# Reading a minibinder's interface with an Armatimonadota protein

The starting design is a 71-residue minibinder that lays its third helix across strands and loops of its target, a carboxypeptidase regulatory-like domain-containing protein from unclassified Armatimonadota. Binding has not been measured, and every structure and outcome here is a computed prediction.

Target, possibly one domain of the protein: MAVLVAVFVAGCNSASTKGKWVMANQAIGSAADAPPEIISGMELELLNNGRFKMTGFPPLEGTYTDSNGILTLKPTEKRAPTYKLVWEKDRYRQEEPKLNAPTFWVRPPEPAPAKK

Starting design: SLESLIERAMALYRLALRLARGDPEKVEYVREGFEGMMGEYRKGKLSPAEAEMFIVFLERGINEAEEALNQ

The predicted pose of the binder on its target:
Amino acid sequence: MAVLVAVFVAGCNSASTKGKWVMANQAIGSAADAPPEIISGMELELLNNGRFKMTGFPPLEGTYTDSNGILTLKPTEKRAPTYKLVWEKDRYRQEEPKLNAPTFWVRPPEPAPAKK
Amino acid sequence: SLESLIERAMALYRLALRLARGDPEKVEYVREGFEGMMGEYRKGKLSPAEAEMFIVFLERGINEAEEALNQ
């Protein structure tokens, strides 16, 4: 039988790509499977209009696509490299730099409730 | 530490310049980025997080250049 509108609400299991993400890295010298730690001040924002802003040095902005679990960031600056992030359950893993443990982008932690 | 991140960025910068030396526009871009980062560092305004992102930027550029060599 035909499935009605209620199914589309239940089908939204994955996190929306849009919005803010923060960088998290494995601590240097920790076990390879240790959970990554959030690095304060590093943000990636994916806007509704298909553009991104990424803090850092240099700060970058440009367009993004998200296809088949791969988030591709293409800076407006043509001389800048393209970034690729791979979706893994609840986070993006940045394509590995040769010299570091993997870099992750996670949702910012929820702020503590304003009151108790 | 920030100082060790700077030392690493300097090493990657030299490699990035060597890989880009046949492309004057890329060389200029990489140099401008590095000089900008070092300017903020000398002013005491560069955070470790900003240094880390510059390292990632350099490593991504190096990886792209190496992939281009391998086709």
């Amino acid at each position: 039988m035909a499935v009605l509108v209620a199914v589309f609400v239940a089908g939204c299991n994955s996190a929306s790509t849009k919005g803010k993400w923060v960088m998290a890295n494995q601590a240097i010298g920790s076990a390879a499977d240790a959970p990554p730690e959030i690095i304060s001040g590093m943000e990636l924002e994916l806007l509704n209009n298909g553009r991104f802003k990424m803090t850092g040095f240099p700060p970058l902005e440009g367009t993004y696509t998200d296809s088949n679990g791969i988030l591709t960031l293409k800076p407006t600056e043509k001389r800048a490299p393209t970034y690729k992030l791979v979706w893994e359950k609840d986070r993006y893993r940045q394509e590995e730099p040769k010299l570091n443990a993997p870099t992750f982008w996670v949702r910012p932690p929820e702020p503590a409730p304003a009151k108790k | 530490s920030l100082e060790s991140l700077i030392e690493r960025a300097m090493a990657l910068y030299r490699l990035a310049l060597r890989l880009a030396r046949g492309d004057p526009e890329k060389v200029e871009y990489v140099r401008e980025g590095f000089e900008g980062m070092m300017g903020e560092y000398r002013k005491g305004k560069l955070s470790p997080a900003e240094a880390e992102m510059f390292i990632v930027f350099l490593e991504r550029g190096i990886n792209e250049a190496e992939e281009a060599l391998n086709q």

On helix 3, binder Met53 nestles among target Met23, Met42, Met54, Gly56 and Trp105, while binder Phe57 rests on target Pro58, Ala80 and Pro81. On helix 2, binder Tyr29 lies against target Glu77, Arg79 and Ala80.

Each mutant is compared with the parent, the best design so far, and its swaps are kept only if it improves on that parent.

## Helices 2 and 3 against the target

Problem: Binder Val56, on helix 3, grazes target Tyr83 and Gln94. What does V56S do?

Solution: The modelled interaction gets weaker. No reliable pose emerges, so contacts cannot explain why.

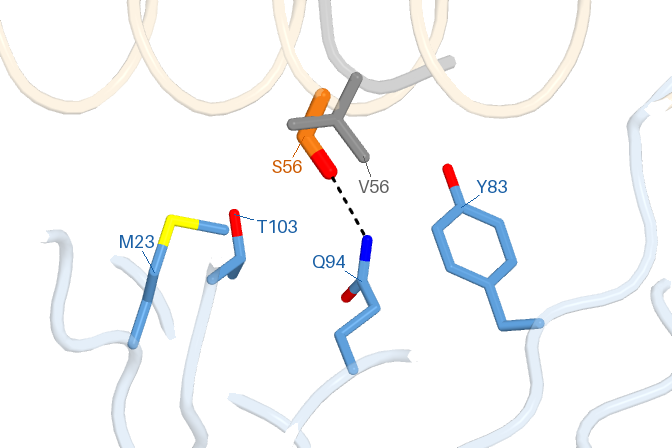
V56S, with the old side chain in gray, the new in orange, and target Tyr83, Gln94 and Thr103 in blue. Each close-up shows one of several predicted models, with close polar atoms joined by dashes; the discussion ignores those that don't recur across predictions.

Problem: Binder Phe54, on helix 3, lies against target Phe57, and their backbones share a hydrogen bond. What if F54V accompanies V56Q?

Solution: The pair is expected to hurt badly, and its placement is uncertain. Lost aromatic packing may contribute, but neither swap is tested alone.

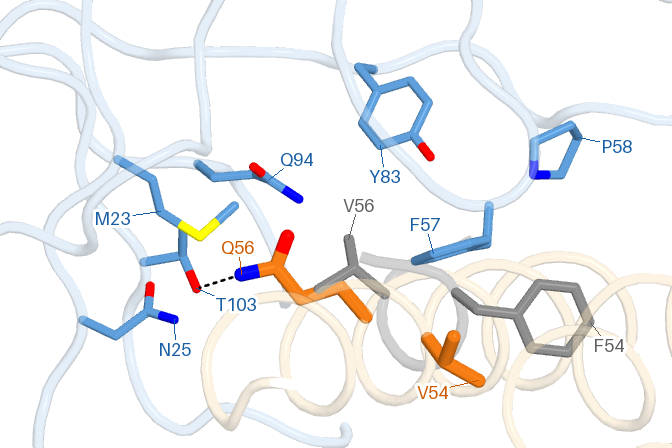
F54V and V56Q near target Phe57, Tyr83 and Gln94.

Problem: Binder Glu25, on helix 2, brushes target Arg79. How does E25W fare?

Solution: The modelled interaction becomes much weaker, with no dependable pose. A bulky ring may suit this basic neighbour less well than an acid does.

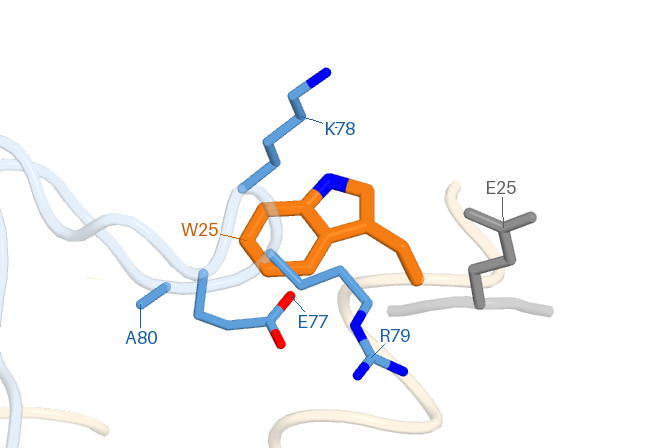
E25W overlaid on the parent's pose, beside target Lys78 and Arg79.

Problem: Binder Glu50, on helix 3, just reaches target Met42 and Phe57. Does E50D matter?

Solution: It is expected to hurt greatly, although the acid is only one carbon shorter. Without a trustworthy pose, the cause is unclear.

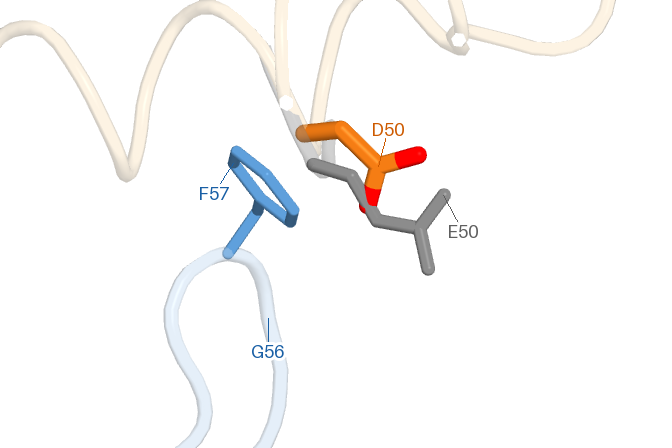
E50D beside target Gly56 and Phe57.

Problem: Binder Phe54 meets target Phe57, and the binder's own Phe57 meets target Pro58, Ala80 and Pro81. What follows from F54Y with F57L?

Solution: The modelled interaction weakens, and the pose is unresolved. Either the added hydroxyl or the lost ring could disturb this nonpolar patch.

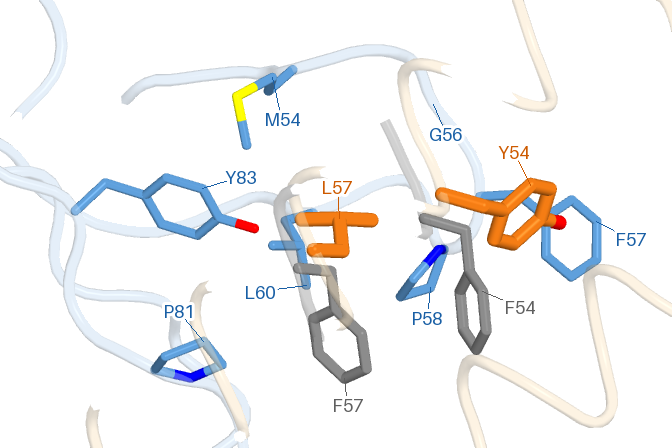
F54Y and F57L overlaid on the parent's pose, near target Phe57, Pro58 and Pro81.

Problem: Binder Glu52, on helix 3, hydrogen-bonds to target Asn25. What happens when E52R reverses its charge?

Solution: This swap is expected to help and enters the parent. Arg52 lies along target Asn25 and hydrogen-bonds to the backbone of target Gln26 and Ala101. Its length and hydrogen-bond donors probably engage carbonyls that glutamate cannot.

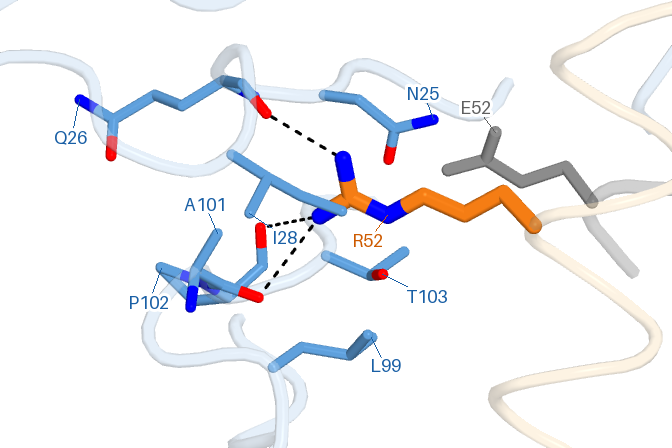
E52R among target Asn25, Gln26 and Ala101.

Problem: Binder Glu25 still skims target Arg79, and binder Phe54 leans on target Phe57. What about E25L with F54R?

Solution: A far weaker modelled interaction results, without a credible pose. Putting charge in place of a packed ring may be costly, though the swaps cannot be separated.

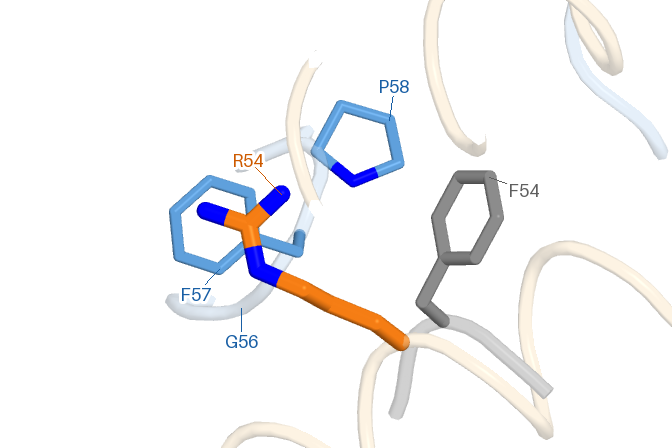
F54R overlaid on the parent's pose, by target Phe57 and Pro58.

Problem: Binder Arg60, on helix 3, contacts target Pro81 and Tyr83 and hydrogen-bonds to the target's Thr82 backbone. Binder Val56 grazes target Tyr83, Gln94, Glu96 and Thr103. How does V56S with R60A fare?

Solution: The modelled interaction gets much stronger, and both swaps are kept. Ser56 hydrogen-bonds to target Glu96 and Thr103 and, through its backbone, Gln94. Ala60 retains the packing but loses the hydrogen bond. On helix 1, binder Leu5 now meets target Ile28, and binder Leu12 and Leu15 meet target Lys98.

Since V56S alone is expected to hurt in the starting design, serine's value seems to depend on context. Perhaps binder Ala60 or Arg52 lets it settle within bonding reach.

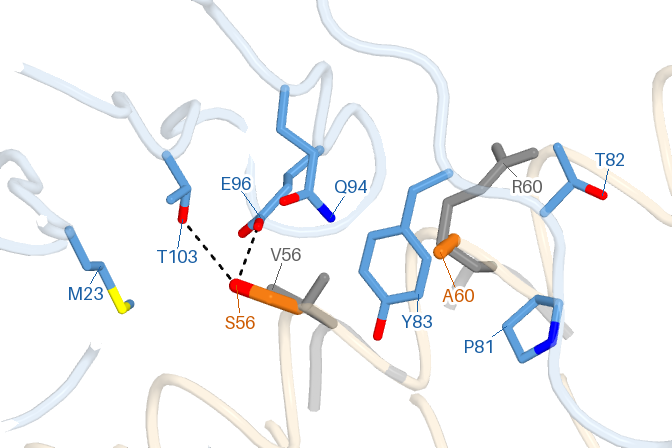
V56S and R60A with target Pro81, Tyr83, Glu96 and Thr103.

## The flanking contacts and helix 3

Problem: Binder Arg8, on helix 1, rests against target Leu99. What does R8G change?

Solution: It is expected to hurt. Gly8 hardly reaches that leucine, and binder Leu5, Leu15 and Glu40 lose contacts, although others form. Glycine may both remove packing and loosen the helix.

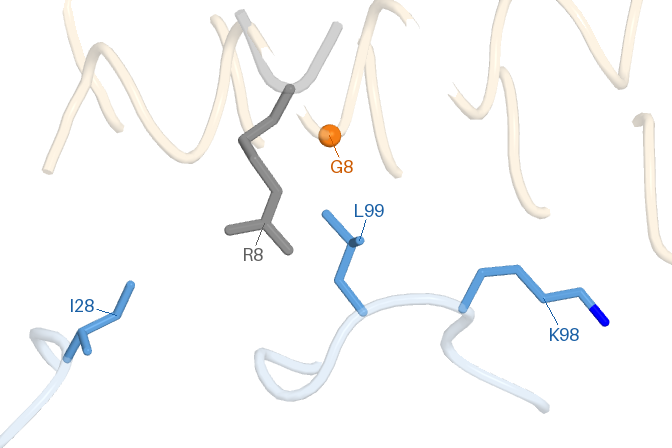
R8G near target Ile28, Lys98 and Leu99.

Problem: Binder Arg52 now contacts target Met23, Asn25 and Leu99, forms a salt bridge with target Glu96, and hydrogen-bonds to target Thr103 and the Ala101 backbone. How does R52I compare?

Solution: The modelled interaction is weaker. Ile52 keeps only the packing against target Met23 and Asn25, and binder Ser56 trades its bonds to target Glu96 and Thr103 for one to Gln94. Arginine apparently supports a shared polar network.

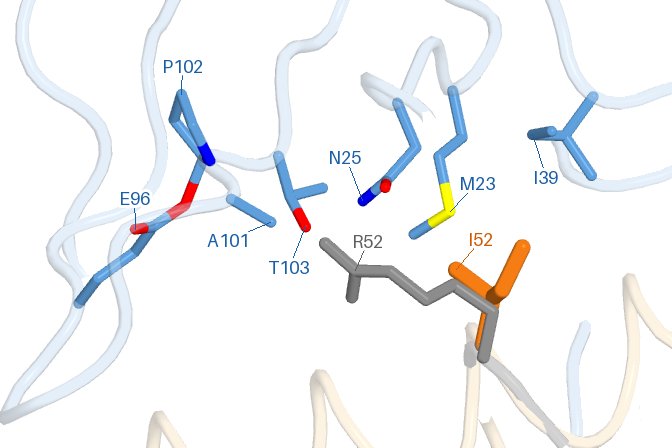
R52I among target Met23, Asn25 and Glu96.

Problem: Binder Glu40, on helix 2, sits against target Phe57. What is the effect of E40T?

Solution: The modelled interaction is about the same, so the parent stays. Thr40 only skims the ring, suggesting that this contact matters little.

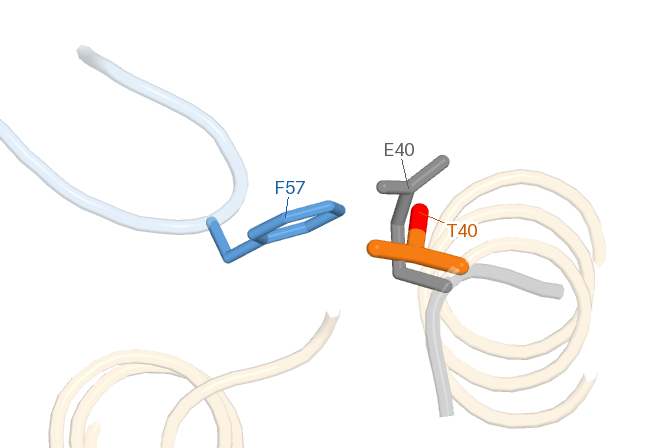
E40T beside target Phe57.

Problem: On helix 3, binder Glu66 and Glu67 form salt bridges with target Lys98 and Lys84, respectively. What do E66Q and E67L do together?

Solution: They are expected to hurt. Gln66 merely brushes target Pro97, and Leu67 target Glu95. Losing the charge pairs is a likely cause, though each one's share is unknown.

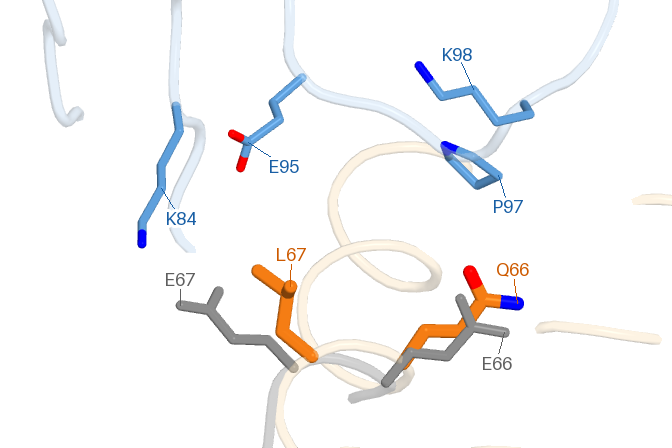
E66Q and E67L near target Lys84 and Lys98.

Problem: Binder Gly33, on helix 2, makes faint contact with target Phe57. Does G33A make a difference?

Solution: The modelled interaction strengthens, and this mutant becomes the parent. Ala33 only grazes target Pro58, but binder Leu46 and Glu50 replace binder Met37 against target Phe57. Alanine may act indirectly, steadying the helix or shifting its neighbours.

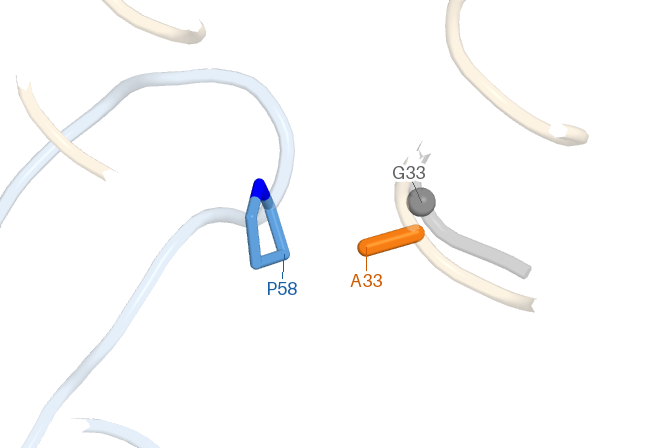
G33A beside target Pro58.

## Helix 3 over the target's strands

Problem: Binder Ser56 hydrogen-bonds to target Gln94, Glu96 and Thr103. What comes of S56I?

Solution: It is expected to hurt severely. Ile56 presses against those residues and target Tyr83 but makes none of the bonds. It probably covers polar groups without satisfying them.

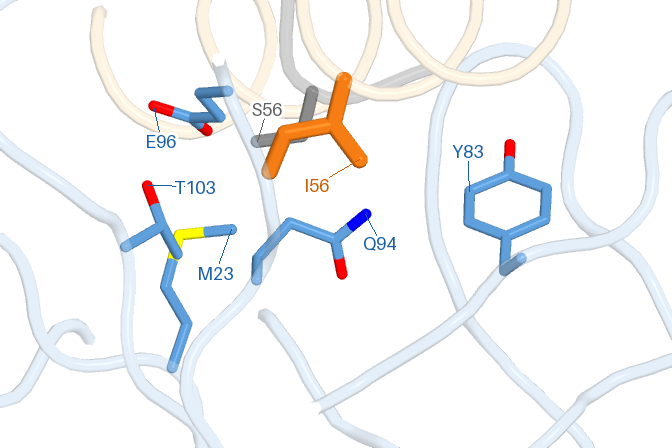
S56I among target Tyr83, Gln94, Glu96 and Thr103.

Problem: Binder Ala49 lightly touches target Ile39, Ser40 and Met42, while binder Arg52 bonds to target Glu96, Ala101 and Thr103. What if A49G joins R52I?

Solution: The modelled interaction gets weaker. Gly49 makes little contact, and Ile52 packs only against target Met23. Loss of the arginine's bonds could account for this, leaving glycine's role uncertain.

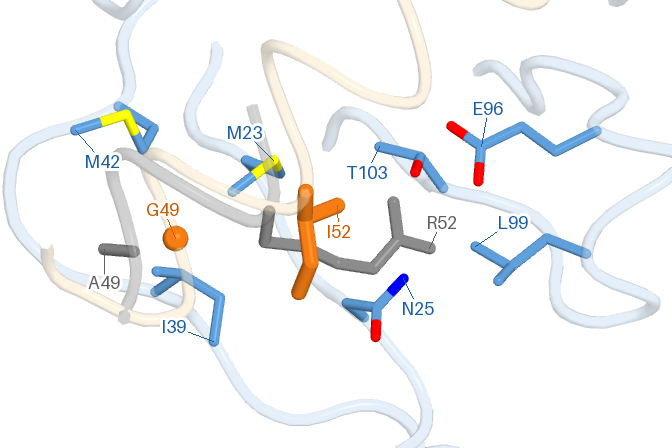
A49G and R52I near target Met23, Ile39 and Met42.

Problem: Besides making those bonds, binder Arg52 lies against target Met23 and Asn25. Where does R52V lead?

Solution: It leads to a much weaker modelled interaction. Val52 meets target Ile39 instead, and binder Ser56 loses its bond to target Thr103. Valine seems too short and nonpolar to sustain the network.

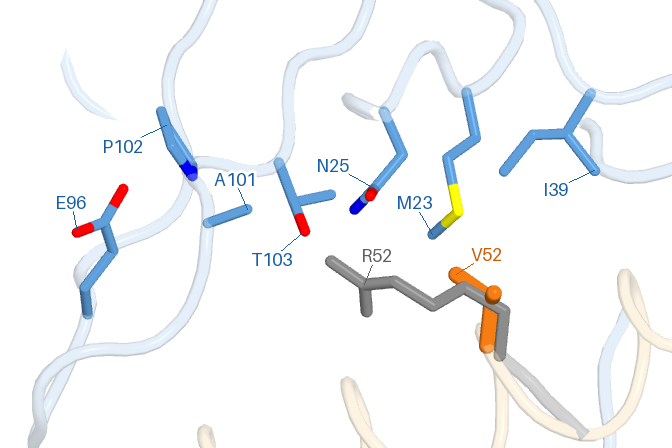
R52V with target Ile39, Glu96 and Thr103.

## What this target wants from a binder

The best design carries G33A, E52R, V56S and R60A. Its interface is confidently predicted, and its modelled interaction is much stronger than the starting design's.

Final design: SLESLIERAMALYRLALRLARGDPEKVEYVREAFEGMMGEYRKGKLSPAEARMFISFLEAGINEAEEALNQ

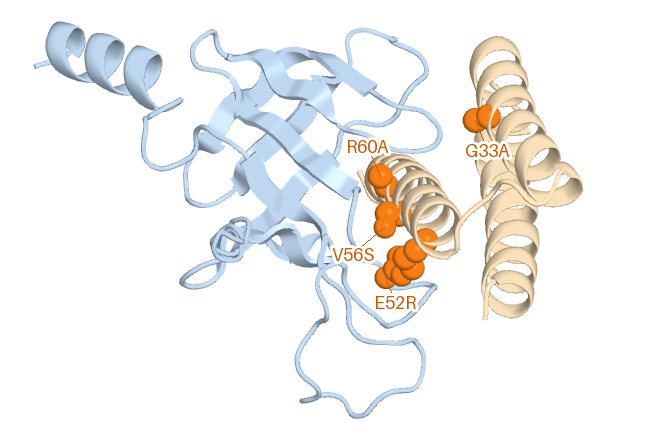
The final complex, with the target pale blue, the binder pale orange and the side chains that differ from the start as orange spheres.

The predictions favor a polar network around target Glu96 and Thr103, supplied by a long, positive Arg52 and a small, hydroxyl-bearing Ser56 on the binder. That serine is favored in the company of binder Arg52 and a compact Ala60.

Beside this network, the modelled interface retains nonpolar packing from binder Met53 and the aromatic Tyr29, Phe54 and Phe57, though Met53 and Tyr29 are never varied. The predictions also favor alanine at binder position 33 and acids at 66 and 67, facing the target's lysines.

They disfavor branched nonpolar side chains at binder position 52, isoleucine at 56, glycine at 8, and the paired swaps that replace binder Phe54. Even light contacts deserve care, since tryptophan at binder position 25 and aspartate at 50 are each expected to hurt greatly.